Q: What surface of the target does the binder cover?

A: The target is a secreted protein, possibly just one domain of it. The binder lays its strands across a patch of strands and loops where hydrophobic side chains mix with acidic ones. All structures and outcomes here are computed predictions, untested by experiment.

Q: The target sequence is: MLIKTTAAWLFTLGLACTTLSACAAQALQPDQVKPQGLSREQAQQVLEVALKHEDYKLGKPGVFIDGDLADENGNPPHPGYFDFSLGYNDPKAGATEYWGLFSVSTTTGDVWEINSCKRLTGPELKQLQGRIMSRTGKSLGDEKVQREGLGCDEEP

The starting binder is: MKIDYTKPVQTLLLSVDEDRTAELQVAKNKKKPGAFRVLVVLRKDGVKITMIIDLDNPEEVEKLIERLKKIIEE

Predicted structure:
Amino acid sequence: MLIKTTAAWLFTLGLACTTLSACAAQALQPDQVKPQGLSREQAQQVLEVALKHEDYKLGKPGVFIDGDLADENGNPPHPGYFDFSLGYNDPKAGATEYWGLFSVSTTTGDVWEINSCKRLTGPELKQLQGRIMSRTGKSLGDEKVQREGLGCDEEP
Amino acid sequence: MKIDYTKPVQTLLLSVDEDRTAELQVAKNKKKPGAFRVLVVLRKDGVKITMIIDLDNPEEVEKLIERLKKIIEE
Repeated sequence: MLIKTTAAWLFTLGLACTTLSACAAQALQPDQVKPQGLSREQAQQVLEVALKHEDYKLGKPGVFIDGDLADENGNPPHPGYFDFSLGYNDPKAGATEYWGLFSVSTTTGDVWEINSCKRLTGPELKQLQGRIMSRTGKSLGDEKVQREGLGCDEEP
Repeated sequence: MKIDYTKPVQTLLLSVDEDRTAELQVAKNKKKPGAFRVLVVLRKDGVKITMIIDLDNPEEVEKLIERLKKIIEE
């Protein structure tokens, strides 16, 4: 009874190549930031920097970041920000577990978890935000009105 | 399938079957007492739509739930 599951030749090669390509986008280079601000993909990179400092397990299978969020009219929910949900698809639970709802400023890289109203920090994030603001010419003070639209208390 | 408006955050799943669902995460708005921020993940006809909806009171949350039930039941 020698049934070698040669079907076990498996998808390993394709998966490995995909994961290696994703690692090249971990750091936002200063010359990639446009004066008008971050793209959604760049804002997600900023968010990932902040989340790693907070010890979110981004590499865990089933964890995902969804940046295709809109209001009920299809518009950006918070002008001046890209919004992201962080979730975990637990196959045993049959439902998604949502770990947070995050807003990233397009011009400063300021990052908030907007359900708990926690501003994310960290030394790597602060350096990245400094590079972003140098390119956009905007400061945290310039976006006060937009930040109030998040519905969180502003920390001095 | 009942919202406990005393909880700061909670999740509700509306489901007809595996292909027609609406997930809601209902969070209290910390700056606006009585208001809510709702993340909606709607799945129907092989399409996923994710929305953030700010609502002013529990009645608007209940109306959203009823609207979503109708959408997934169609």

Each trial is compared with the reference, the best design so far. What does Leu39Met do in the binder's third strand?

A: It ranks far worse. Leu39 rests against the target's Tyr98, and with methionine no reliable complex is predicted. A branched side chain may fit here better than a flexible one.

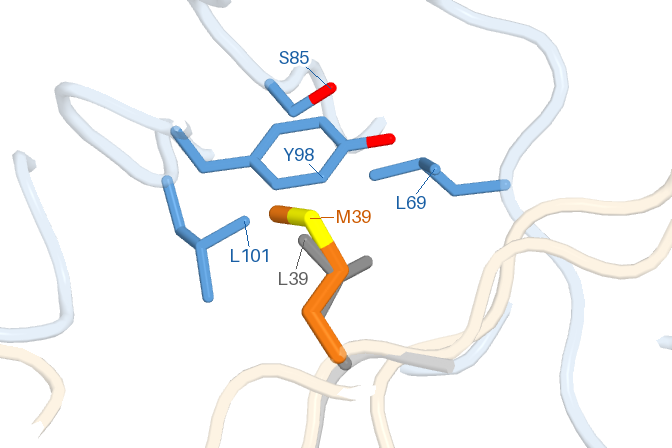
Leu39Met near the target's Tyr98 and Leu101, with the old side chain gray, the new one orange and target residues blue. Here and below, any dashes link polar atoms that lie close in one sampled model; only those that persist from model to model count as bonds in the text.

Q: What about Lys30Arg, in a binder loop?

A: The ranking hardly moves. Arginine still lies against the target's Ser116 and Cys117 but loses lysine's hydrogen bond to the Ser116 backbone, which seems dispensable.

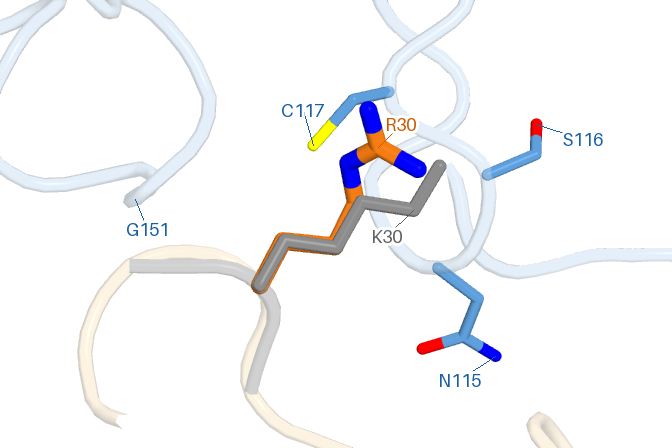
Lys30Arg near the target's Ser116 and Cys117, with the old binder laid onto the new pose.

Q: And Pro33Lys, in the same loop?

A: It ranks better and joins the reference. Neither residue touches the target consistently, so the contacts leave the gain unexplained.

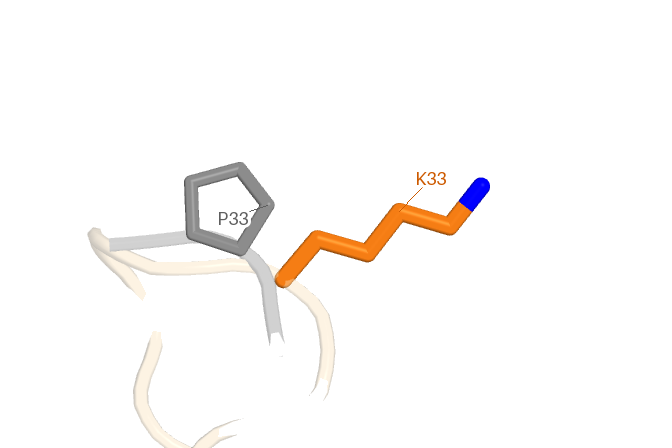
Pro33Lys, with no target residue close enough to draw.

Q: How do Leu13Val, Glu23Asp, Lys30Arg and Arg37Glu fare together?

A: They rank worse, with no dependable pose. Leu13 only grazes the target, but Glu23 hydrogen-bonds to its Thr96 backbone and Tyr98, and Arg37 to its Leu150 backbone. Shortening Glu23 or reversing Arg37's charge could break those bonds, though neither effect is isolated.

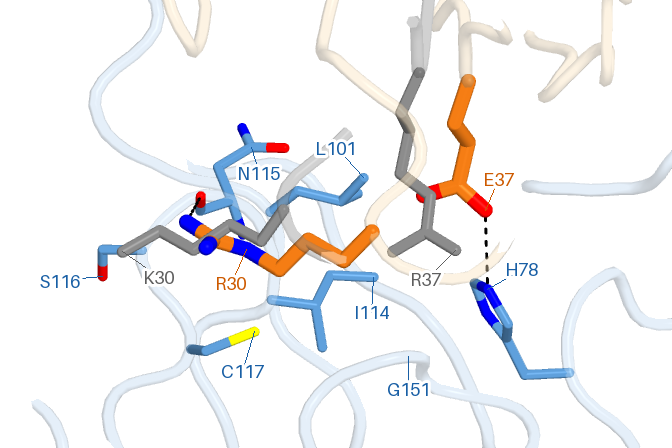
Lys30Arg and Arg37Glu near the target's Leu101, Ile114 and Ser116.

Q: What does Val41Thr do in the third strand?

A: It is predicted to be harmful. Valine lightly touches the target's Tyr98, whereas threonine hydrogen-bonds to it. The bond may not repay the cost of taking a hydroxyl out of water.

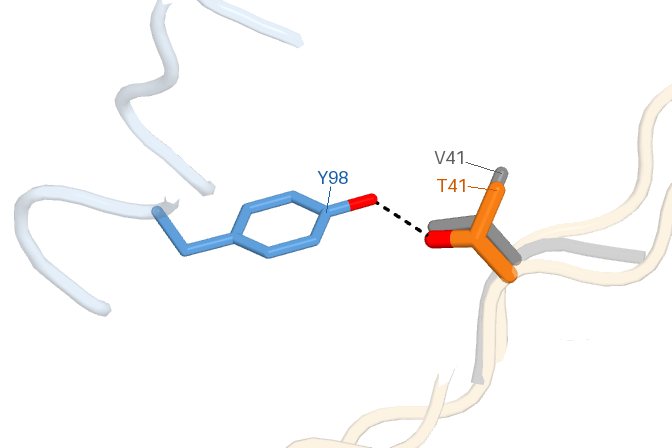
Val41Thr beside the target's Tyr98.

Q: What about Leu39Arg, Lys48Glu, Thr50Ser and Ile52Asp, across the third and fourth strands?

A: The combination ranks far worse, and its placement is uncertain. Charges replace Leu39 and Ile52, which both contact the target's Leu101. Lys48's salt bridge with the target's Asp66 would give way to like charges, and Thr50 also bonds to that aspartate. No single mutation can be blamed.

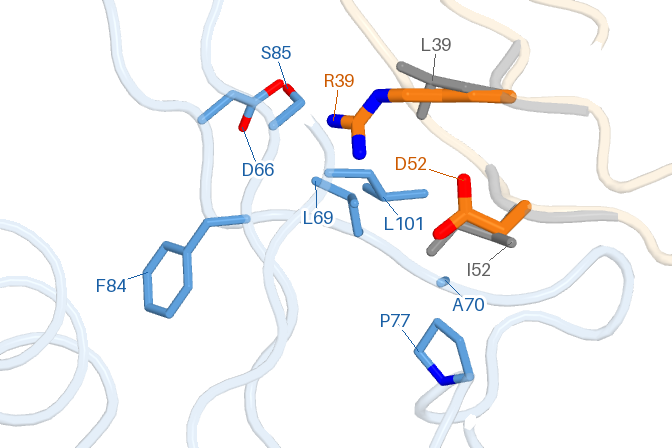
Ile52Asp and Leu39Arg laid onto the earlier pose, near the target's Leu69, Pro77 and Leu101.

Q: And Glu23Lys, Gln25Val, Leu39Met and Ile52Phe?

A: Much weaker binding is predicted, with no convincing pose. Glu23's hydrogen bonds and Gln25's bond to the target's Asn115 are at stake, and phenylalanine may crowd Ile52's site. Leu39Met, already harmful alone, could suffice to explain the result.

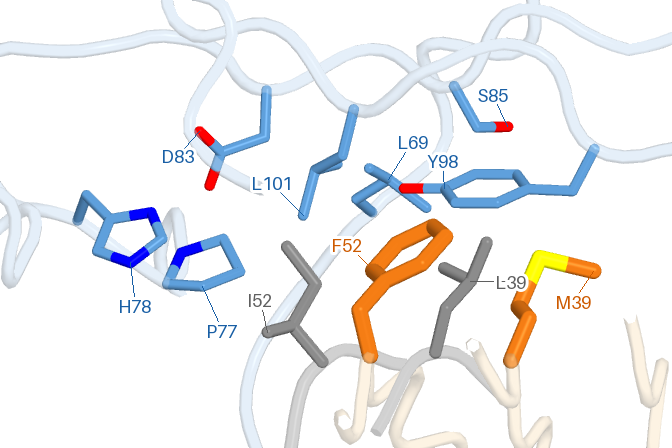
Ile52Phe and Leu39Met near the target's Leu69, Tyr98 and Leu101.

Q: What happens with Arg37Ile, in the third strand?

A: It ranks far worse. Arginine lies along the target's Leu101 and Ile114 and hydrogen-bonds to the Leu150 backbone, while the variant finds no reliable pose. Isoleucine offers a greasy surface but lacks the reach and polar tip, which probably matter.

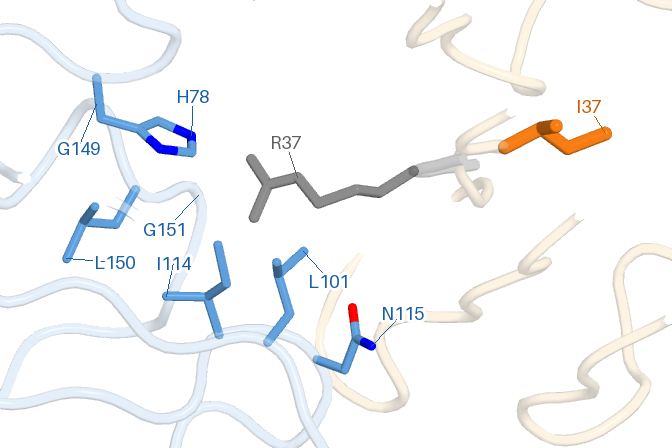
Arg37Ile laid onto the earlier pose, near the target's Leu101, Ile114 and Leu150.

Q: How about Gln25Ala, in the second strand?

A: Tighter binding is predicted, so alanine enters the reference. It keeps the contact with the target's Tyr98 and gives up the hydrogen bond to Asn115. A small side chain may let the surfaces settle together more easily.

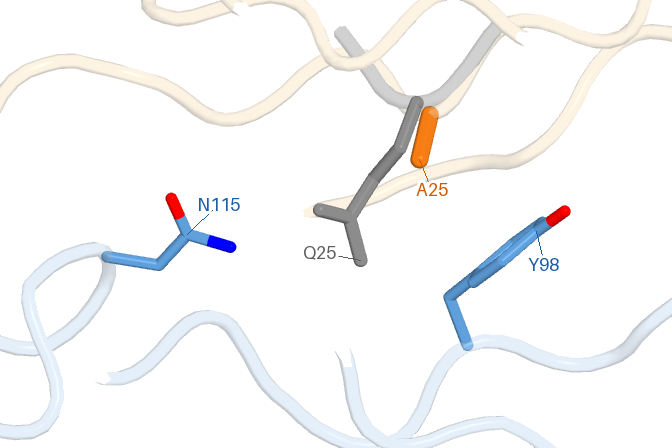
Gln25Ala near the target's Tyr98 and Asn115.

Q: What does Thr50Ser do by itself, in the fourth strand?

A: It ranks far better and is carried forward. Both residues touch the target's Leu69 and bond backbone to backbone with Ala70. Serine also hydrogen-bonds to Asp66, as threonine does in the starting design but not in the design just replaced. Losing the methyl group may help the hydroxyl line up. A helpful mutation can thus hide in a harmful combination.

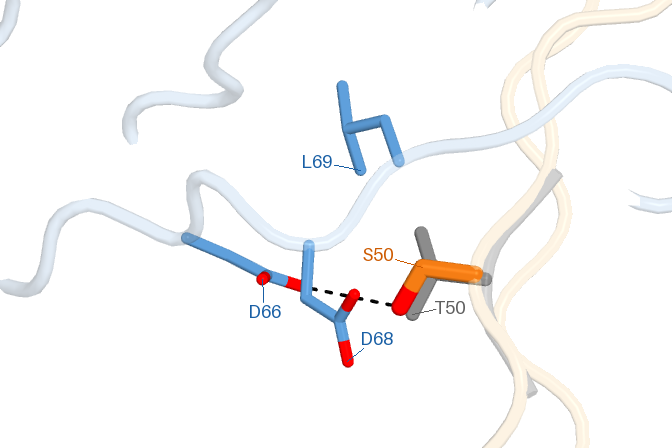
Thr50Ser near the target's Asp66, Asp68 and Leu69.

Q: What about Lys28Ala, Arg37Trp, Ser50Trp and, in the binder's helix, Arg67Tyr?

A: This set ranks far worse and cannot be placed with confidence. Lys28 and Arg67 only brush the target. The tryptophans are likelier causes, since they replace Arg37's bonding tip and Ser50's small hydroxyl with bulky rings, but the effects are not separated.

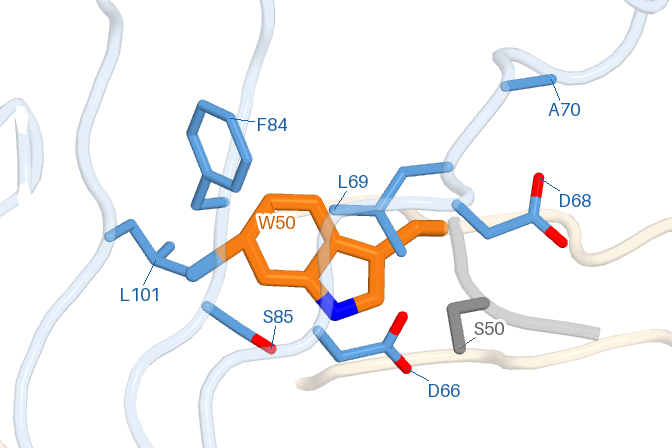
Ser50Trp near the target's Asp66, Leu69 and Ala70.

Q: And Ile52Glu, in the fourth strand?

A: It is predicted to be very harmful. Ile52 nestles among the target's Leu69, Pro77, Asp83 and Leu101, and with glutamate no trustworthy pose emerges. Burying a negative charge in a mostly hydrophobic site beside an aspartate is probably costly.

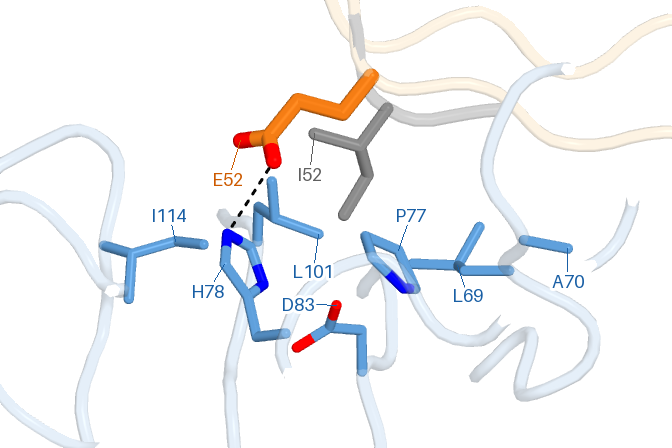
Ile52Glu among the target's Leu69, Pro77, Asp83 and Leu101.

Q: What does the loop mutation Lys32Arg do?

A: It is predicted to be harmless, and the reference stands. Both side chains are positive, and neither holds a lasting contact with the target.

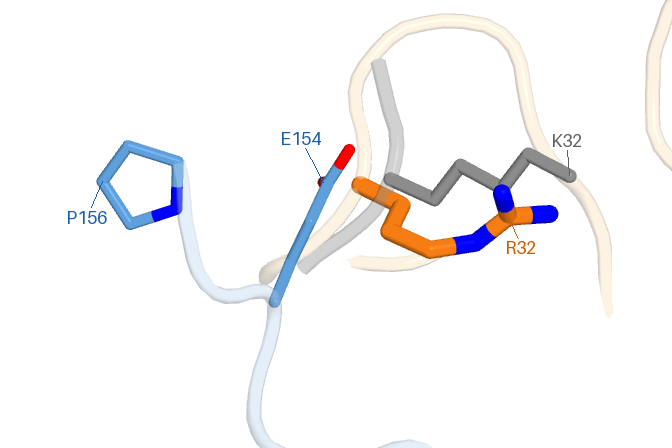
Lys32Arg near the target's Glu154 and Pro156.

Q: How do Val9Glu, Lys30Pro, Ile53Tyr and Lys63Glu fare?

A: Together they rank better and become the new reference. Glu9 just reaches the target's Asn115, Pro30 adds Cys117 to the Ser116 contact, and Tyr53 lies against Glu72 as isoleucine did. Glu63, in the helix, makes no regular contact. Elsewhere, the binder's Asn29 gains a hydrogen bond to the target's Gly151 backbone, Lys31 a salt bridge with Glu154, and Ile52 a contact with His78. Proline might steady the loop, but the credit belongs to the set.

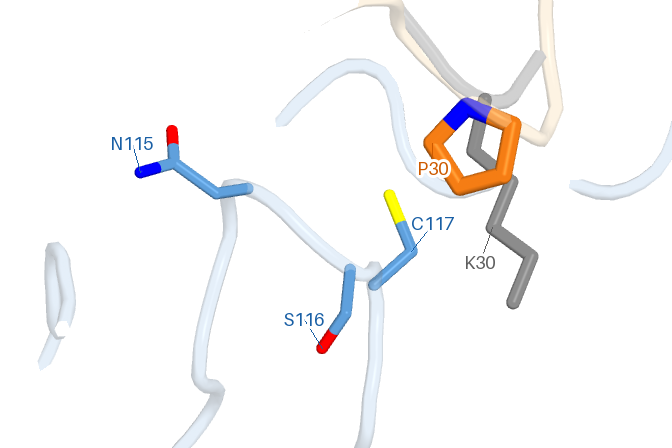
Lys30Pro near the target's Asn115, Ser116 and Cys117.

Q: What about Pro30Gln, Arg37Tyr, Ser50Leu and Ile52Tyr?

A: The design is predicted to bind far more weakly, and its pose is unresolved. It gives up the loop's proline, Arg37's bonds to the target backbone and Ser50's bond to Asp66, while putting a large ring in Ile52's site. Any of these could contribute.

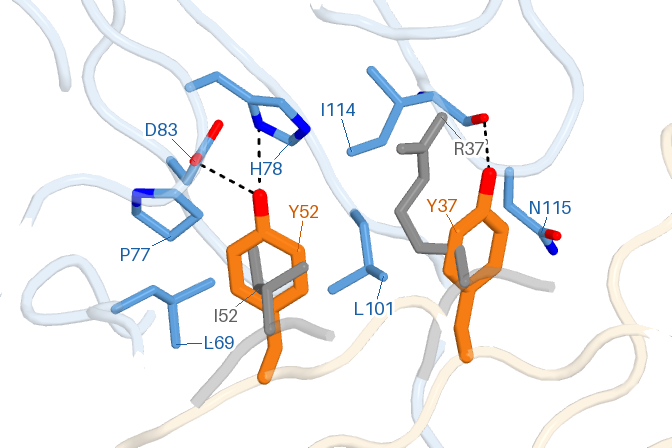
Ile52Tyr and Arg37Tyr near the target's His78, Leu101 and Ile114.

Q: And Lys32Met, in the loop?

A: It ranks about the same and is not kept. Lysine skims the target's Gly151 and Glu155, while methionine settles against Gly151. The binder's Lys31 loses its salt bridge with Glu154, perhaps offsetting that gain.

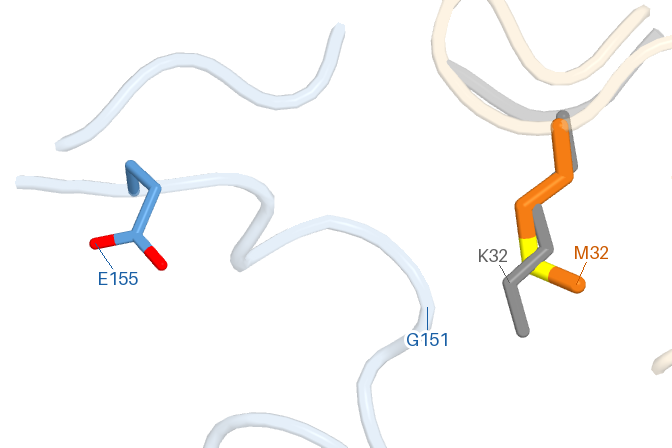
Lys32Met near the target's Gly151 and Glu155.

Q: What does Lys31Asn do next door?

A: Predicted binding is essentially unchanged, so lysine stays. Asparagine keeps the contacts with the target's Cys117 and Cys152 and trades the Glu154 salt bridge for a hydrogen bond to the Cys152 backbone. That salt bridge appears replaceable.

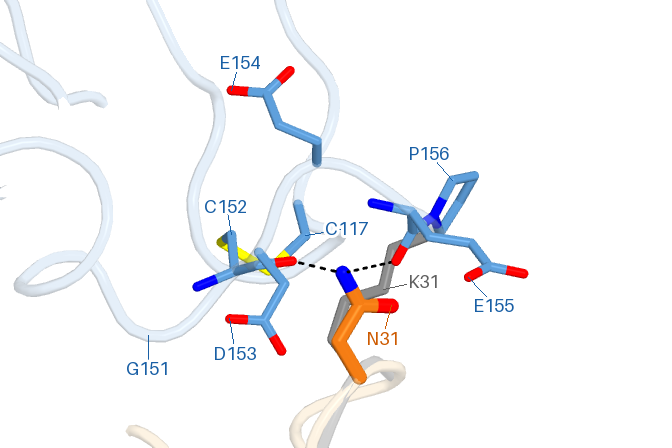
Lys31Asn near the target's Cys117, Cys152 and Glu154.

Q: Which design is best overall?

A: The one carrying Val9Glu, Gln25Ala, Lys30Pro, Pro33Lys, Thr50Ser, Ile53Tyr and Lys63Glu. It ranks far better than the start, and its interface is predicted with confidence.

Its sequence is: MKIDYTKPEQTLLLSVDEDRTAELAVAKNPKKKGAFRVLVVLRKDGVKISMIYDLDNPEEVEELIERLKKIIEE

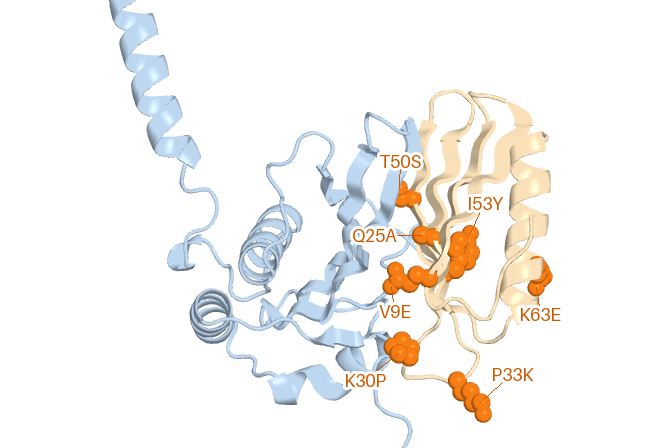
The final complex, with the target pale blue, the binder pale orange and side chains that differ from the start as orange spheres.

Q: What does this target want from a binder?

A: The predictions favor a fourth strand that bonds to the backbone of the target's Ala70, with a small hydroxyl, Ser50, facing Asp66, and hydrophobic Ile52 among Leu69, Pro77 and Leu101. Against the target's Tyr98 they favor small Ala25 and nonpolar Leu39 and Val41. The binder's Arg37 supplies a long side chain whose tip can bond to the target backbone. Its Glu23 bonds to the target's Tyr98 and its Lys48 pairs with Asp66, though neither is tested alone.

Binder loop positions 30 to 32 are more forgiving. The changes to avoid are methionine at 39, threonine at 41, a short hydrophobic residue at 37 and a negative charge at 52. Bulky replacements at 37, 50 and 52 also look unfavorable, although that evidence comes only from combined mutations.